Researcher: The target is an AsnC family transcriptional regulator.

Target sequence: MVETVDHLHLVDVAILNALQEDGRMVYADLARHAGMSDSACLRRVKQLEAKGIIERYGAFVDQKAVGLPLNVFLTVTLTSQAEHALREFEADIASVAEVMECFLMTGTADYLIRLVARDVDDLESLHARKLTRLKHVARVTSSIAMRQVVKRSRLPLRP

Starting binder: DNYKLKVELFAIDKKGKETKLFELEFTEKDTKEETISKVKKAMEKAKKEMAKKKEKFDYKLELTYIPKLVDIRILKEIIKLFMELFMQ

Modeller: All structures and binding outcomes here are computed predictions, and none has been measured.

Researcher: What does I79R do in the binder's second helix?

Modeller: It is predicted to be beneficial. Ile79 rests against the target's Val120 and Ile144. Arginine keeps those contacts, reaches Leu123 and hydrogen bonds to Ser142. Its long aliphatic stem probably serves the hydrophobic patch while its tip finds a polar partner. Elsewhere, binder Tyr65 loses its hydrogen bond to target His127, and binder Met83 leaves Val120. This variant becomes the incumbent.

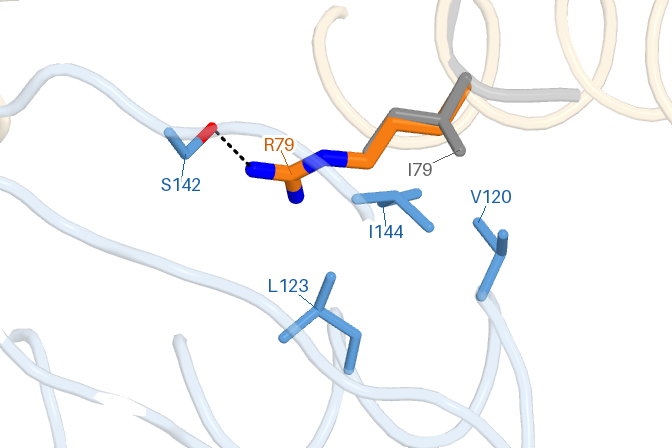
Close-up of I79R with target Val120, Leu123, Ser142 and Ile144, showing the old side chain in gray, the new in orange and target residues in blue. These views use one predicted model apiece and draw its polar contacts as dashes; the text follows the consensus of the predictions, so the two can differ.

Researcher: And K76R, in the same helix?

Modeller: Predicted binding is about the same. Lys76 lies against the target's Val120 and forms salt bridges with Asp121 and Glu124. Arginine keeps Val120 and Glu124 but gives up Asp121. Binder Pro67 gains a backbone hydrogen bond to target His127, while binder Tyr3 loses its hydrogen bond to target Arg139. The changes may offset each other, and lysine stays.

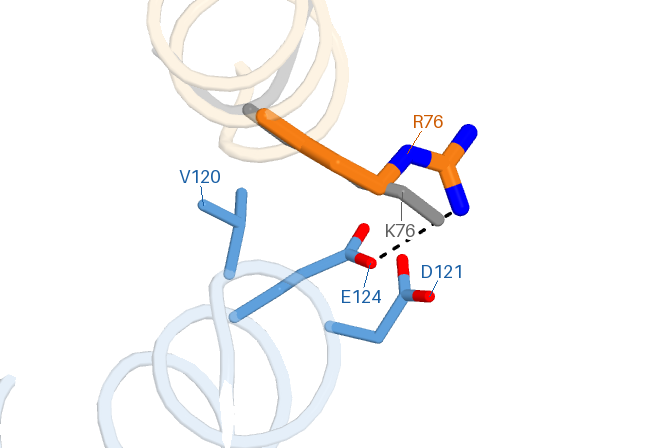
Close-up of K76R with target Val120, Asp121 and Glu124.

Researcher: What about D58E, in the binder's third strand?

Modeller: That is predicted to be neutral. Either acid contacts the target's Met146 and pairs with Arg147, so the charge seems to matter more than its reach. Binder Pro67 also slips off target Val140. The incumbent stands.

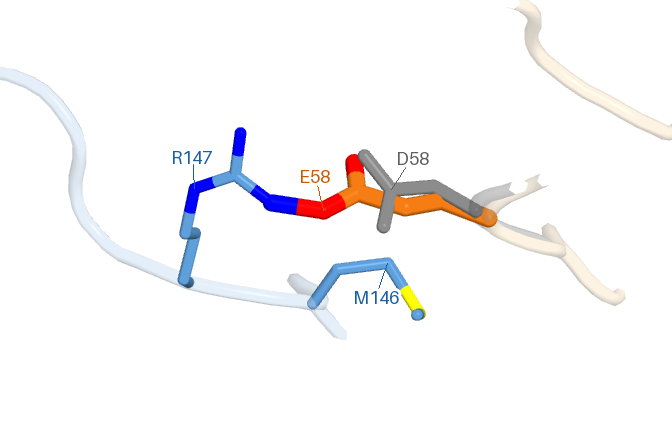
Close-up of D58E with target Met146 and Arg147.

Researcher: How does Y59F fare next door?

Modeller: There is no appreciable predicted gain or loss. Both rings only graze the target's Met146, so the hydroxyl appears to contribute little to the interface. Tyrosine stays.

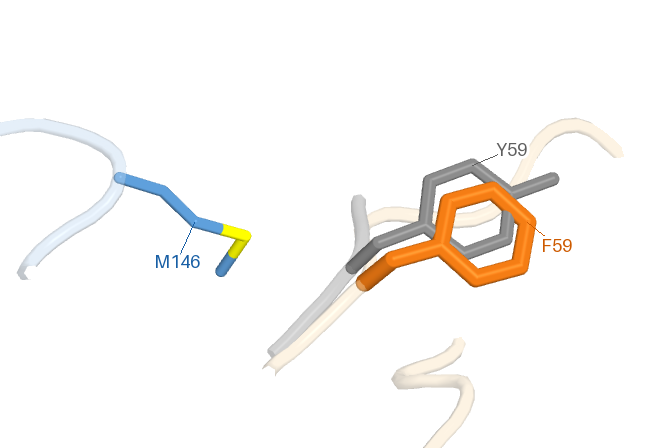
Close-up of Y59F with target Met146.

Researcher: Further along that strand, what does T64D do?

Modeller: It is computed to be neutral. Thr64 contacts the target's Arg139 and Thr141, hydrogen bonding to the latter. Aspartate abandons Thr141 and forms a salt bridge with Arg139. That arginine also gains contact with binder Pro67 but loses its hydrogen bond to binder Tyr3. It looks like an even trade of polar interactions, and threonine stays.

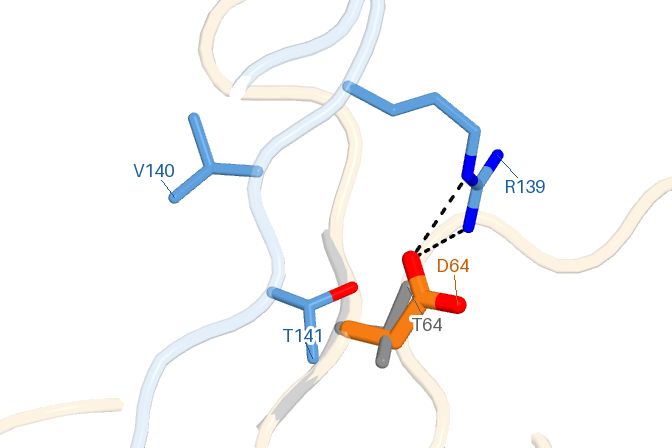
Close-up of T64D with target Arg139, Val140 and Thr141.

Researcher: What happens with I72V, early in the second helix?

Modeller: Predicted binding hardly moves. Ile72 sits against Glu124, His127 and Ala128 on a target helix. The shorter valine no longer reaches Ala128, and binder Tyr3 stops leaning on target Arg139. Those contacts seem dispensable, but the incumbent is unchanged.

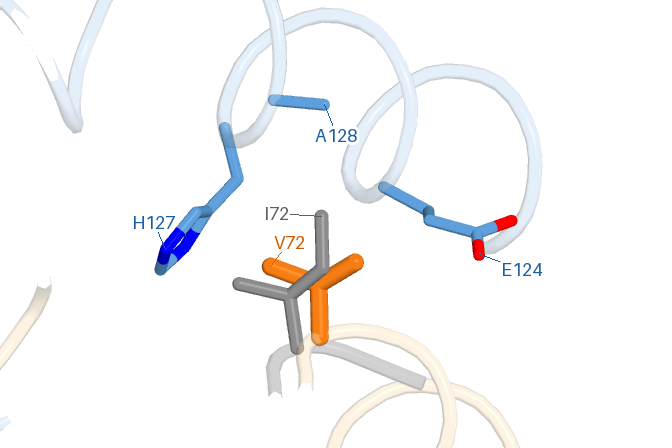
Close-up of I72V with target Glu124, His127 and Ala128.

Researcher: And L63I, back in the third strand?

Modeller: It is predicted to be neutral. Position 63 meets the target's Ser142 through a hydrogen bond between backbones, which either residue can make. Binder Tyr65 regains its hydrogen bond to target His127, without evident benefit. Leucine stays.

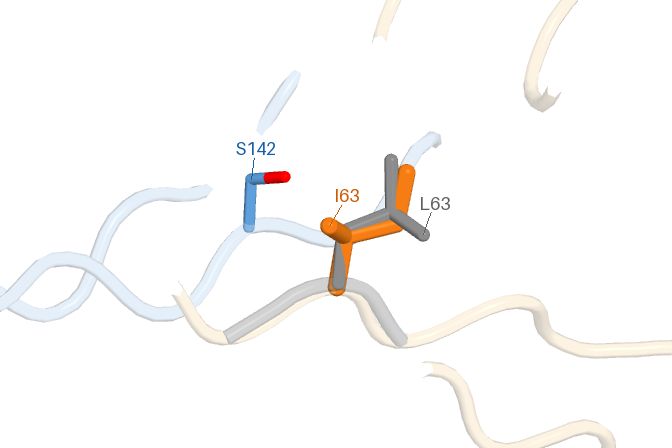
Close-up of L63I with target Ser142.

Researcher: What does I72L give?

Modeller: The variant is expected to bind about as well as the incumbent. With its branch further from the backbone, leucine keeps the target's His127 and Ala128 but loses Glu124. The hydrogen bond from binder Tyr65 to His127 appears here too. The site seems to accept several aliphatic shapes, and the substitution is not kept.

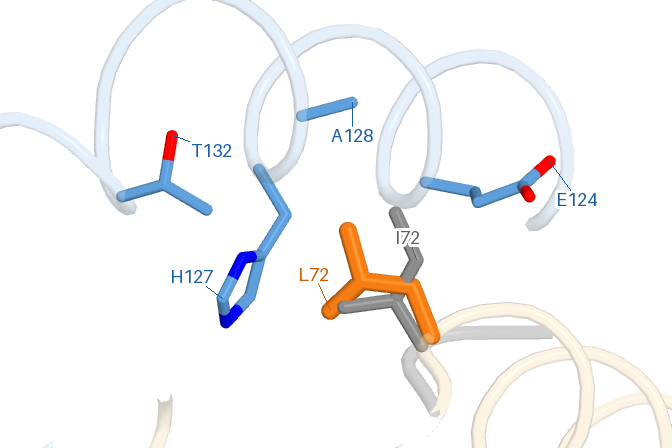
Close-up of I72L with target Glu124, His127, Ala128 and Thr132.

Researcher: How about L61Y, in the third strand?

Modeller: That is predicted to be deleterious. Leu61 only brushes the target's Ser142, Ser143 and Ile144. With tyrosine, the position presses against Ile144 and makes a backbone hydrogen bond to Ser143. These added contacts do not explain the loss, though the large polar ring may be hard to accommodate between strand and target. Leucine stays.

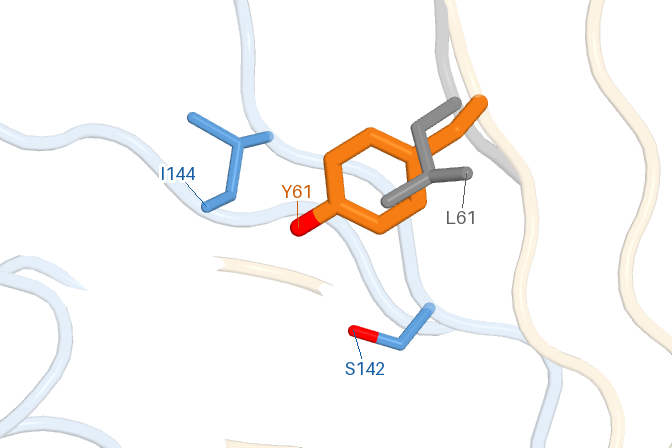
Close-up of L61Y with target Ser142 and Ile144.

Researcher: What comes of M87I, near the binder's C-terminus?

Modeller: Predicted binding is essentially unchanged. Met87 nestles against the target's Met146, which the shorter, branched isoleucine hardly reaches. Binder Tyr3 also loses its packing against target Arg139. This contact between methionines appears peripheral, and the incumbent stands.

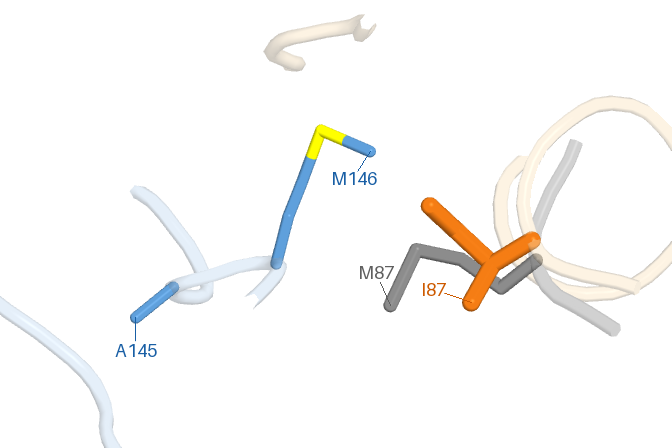
Close-up of M87I with target Ala145 and Met146.

Researcher: And L61G, which removes a side chain altogether?

Modeller: It is computed to be neutral. Leucine's light contacts give way to a backbone hydrogen bond with the target's Ser143, and binder Met87 comes away from target Met146. Tyrosine gives a backbone bond to Ser143 too, so its predicted loss more likely comes from the ring. Position 61 seems to tolerate less bulk better than more. Leucine is retained.

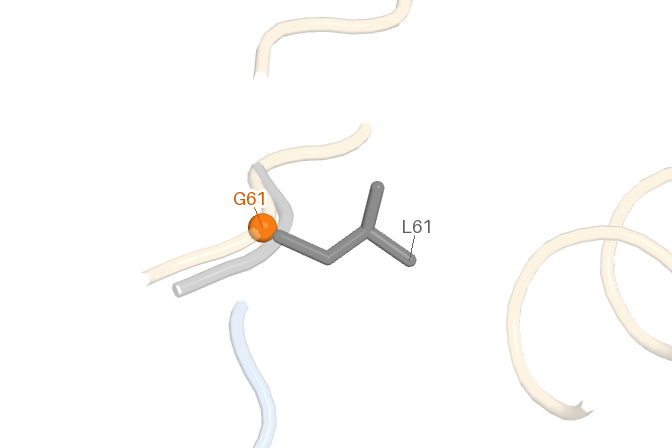
Close-up of L61G, with no target residue near enough to be drawn.

Researcher: What does R73M do in the second helix?

Modeller: Neither a gain nor a loss is predicted. Arginine and methionine alike only skim the target's Glu124, so this charge seems to add little. Binder Lys76 loses its salt bridge to Glu124 without an evident penalty. Arginine stays.

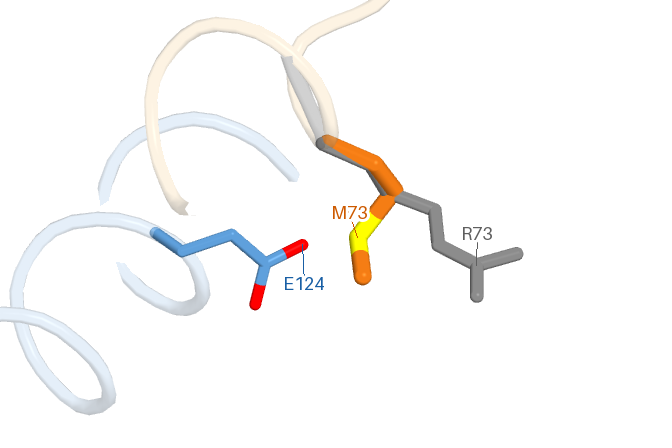
Close-up of R73M with target Glu124.

Researcher: And L63M?

Modeller: This substitution is predicted to be neutral. As with isoleucine, the backbone bond to the target's Ser142 persists, suggesting that the strand's placement matters more than which hydrophobic side chain it carries. Binder Asp1 gains a salt bridge to target Arg139, but the incumbent holds.

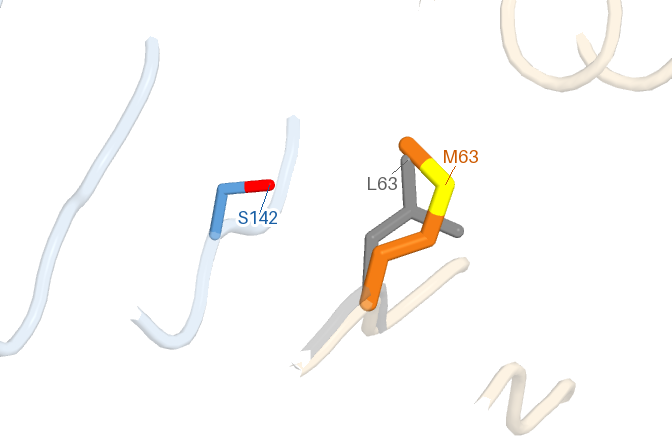
Close-up of L63M with target Ser142.

Researcher: What about I72P?

Modeller: Predicted binding is stronger. Proline keeps the target's Glu124 and His127 and loses Ala128, while binder Pro67 gains a backbone hydrogen bond to His127. Contacts alone do not explain the gain, since valine touches the same residues and K76R produces the same bond, both with neutral predictions. Proline restricts the backbone and often suits the start of a helix, so it may steady the helix and the preceding loop. This variant, carrying I79R and I72P, becomes the incumbent.

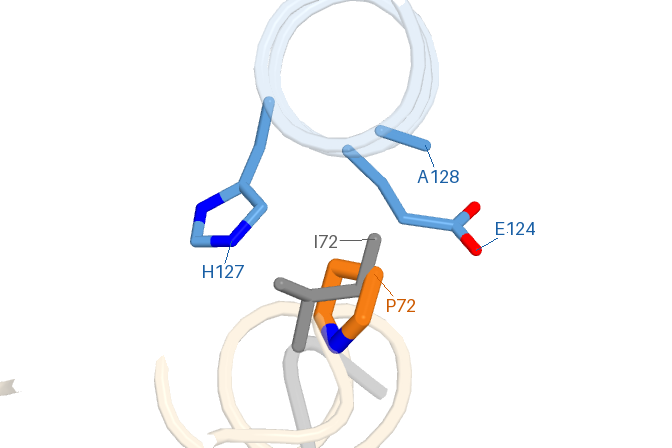
Close-up of I72P with target Glu124, His127 and Ala128.

Researcher: How does D58E behave on that background?

Modeller: It is again computed to be neutral. Neither acid now packs against the target's Met146, but both form the salt bridge to Arg147, so either length appears adequate. Aspartate stays.

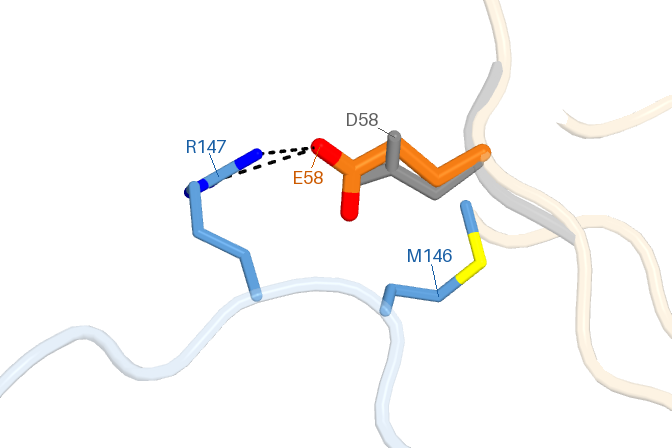
Close-up of D58E with target Met146 and Arg147.

Researcher: And K80R, in the second helix?

Modeller: Predicted binding is comparable to the incumbent's. Both side chains lie along the target's Val120 and pair with Asp121. An aliphatic stem with a positive tip seems sufficient, and lysine stays.

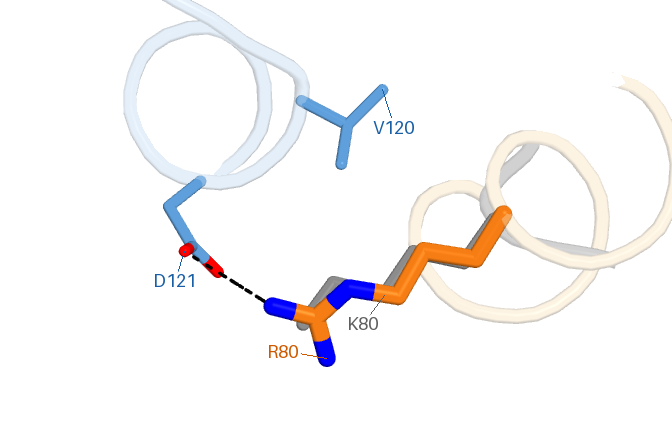
Close-up of K80R with target Val120 and Asp121.

Researcher: Which design is best overall?

Modeller: The one carrying I79R and I72P. It is expected to be a far stronger binder than the starting design, and its interface is predicted with confidence.

Final sequence: DNYKLKVELFAIDKKGKETKLFELEFTEKDTKEETISKVKKAMEKAKKEMAKKKEKFDYKLELTYIPKLVDPRILKEIRKLFMELFMQ

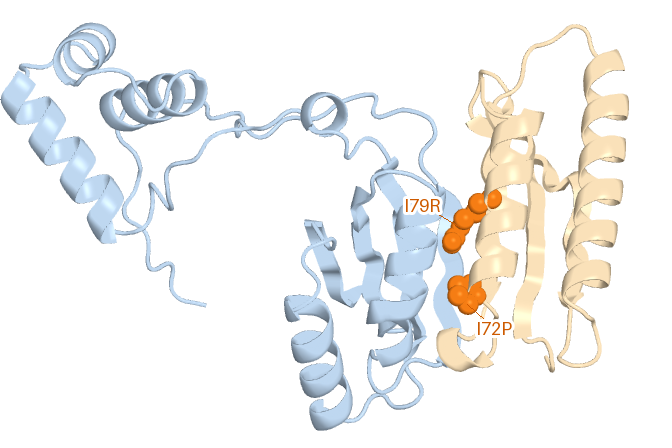
The whole final complex, with the target in pale blue, the binder in pale orange and side chains that differ from the start as orange spheres.

Researcher: What does this target want from a binder?

Modeller: The predictions favor a strand paired along the target's strand, with a helix covering the neighboring surface. Binder positions 63 and 65 make backbone bonds to target Ser142 and Val140, and leucine, isoleucine or methionine serves at 63. Binder Tyr65 and Pro67 lie against target His127 and Val140, though neither is tested by substitution. Position 64 accepts threonine facing target Thr141 or aspartate facing Arg139, and either acid at 58 complements target Arg147.

On the binder's helix, the predictions favor proline at 72, beside target Glu124 and His127, and arginine at 79, spanning target Val120, Leu123 and Ile144 to reach Ser142. Lysine or arginine suits 76 and 80, facing the target's acidic patch at Asp121 and Glu124.

The substitutions at binder positions 59, 73 and 87 make little predicted difference. The thing to avoid is tyrosine at 61, and perhaps other bulky rings there, since added contact need not mean stronger predicted binding.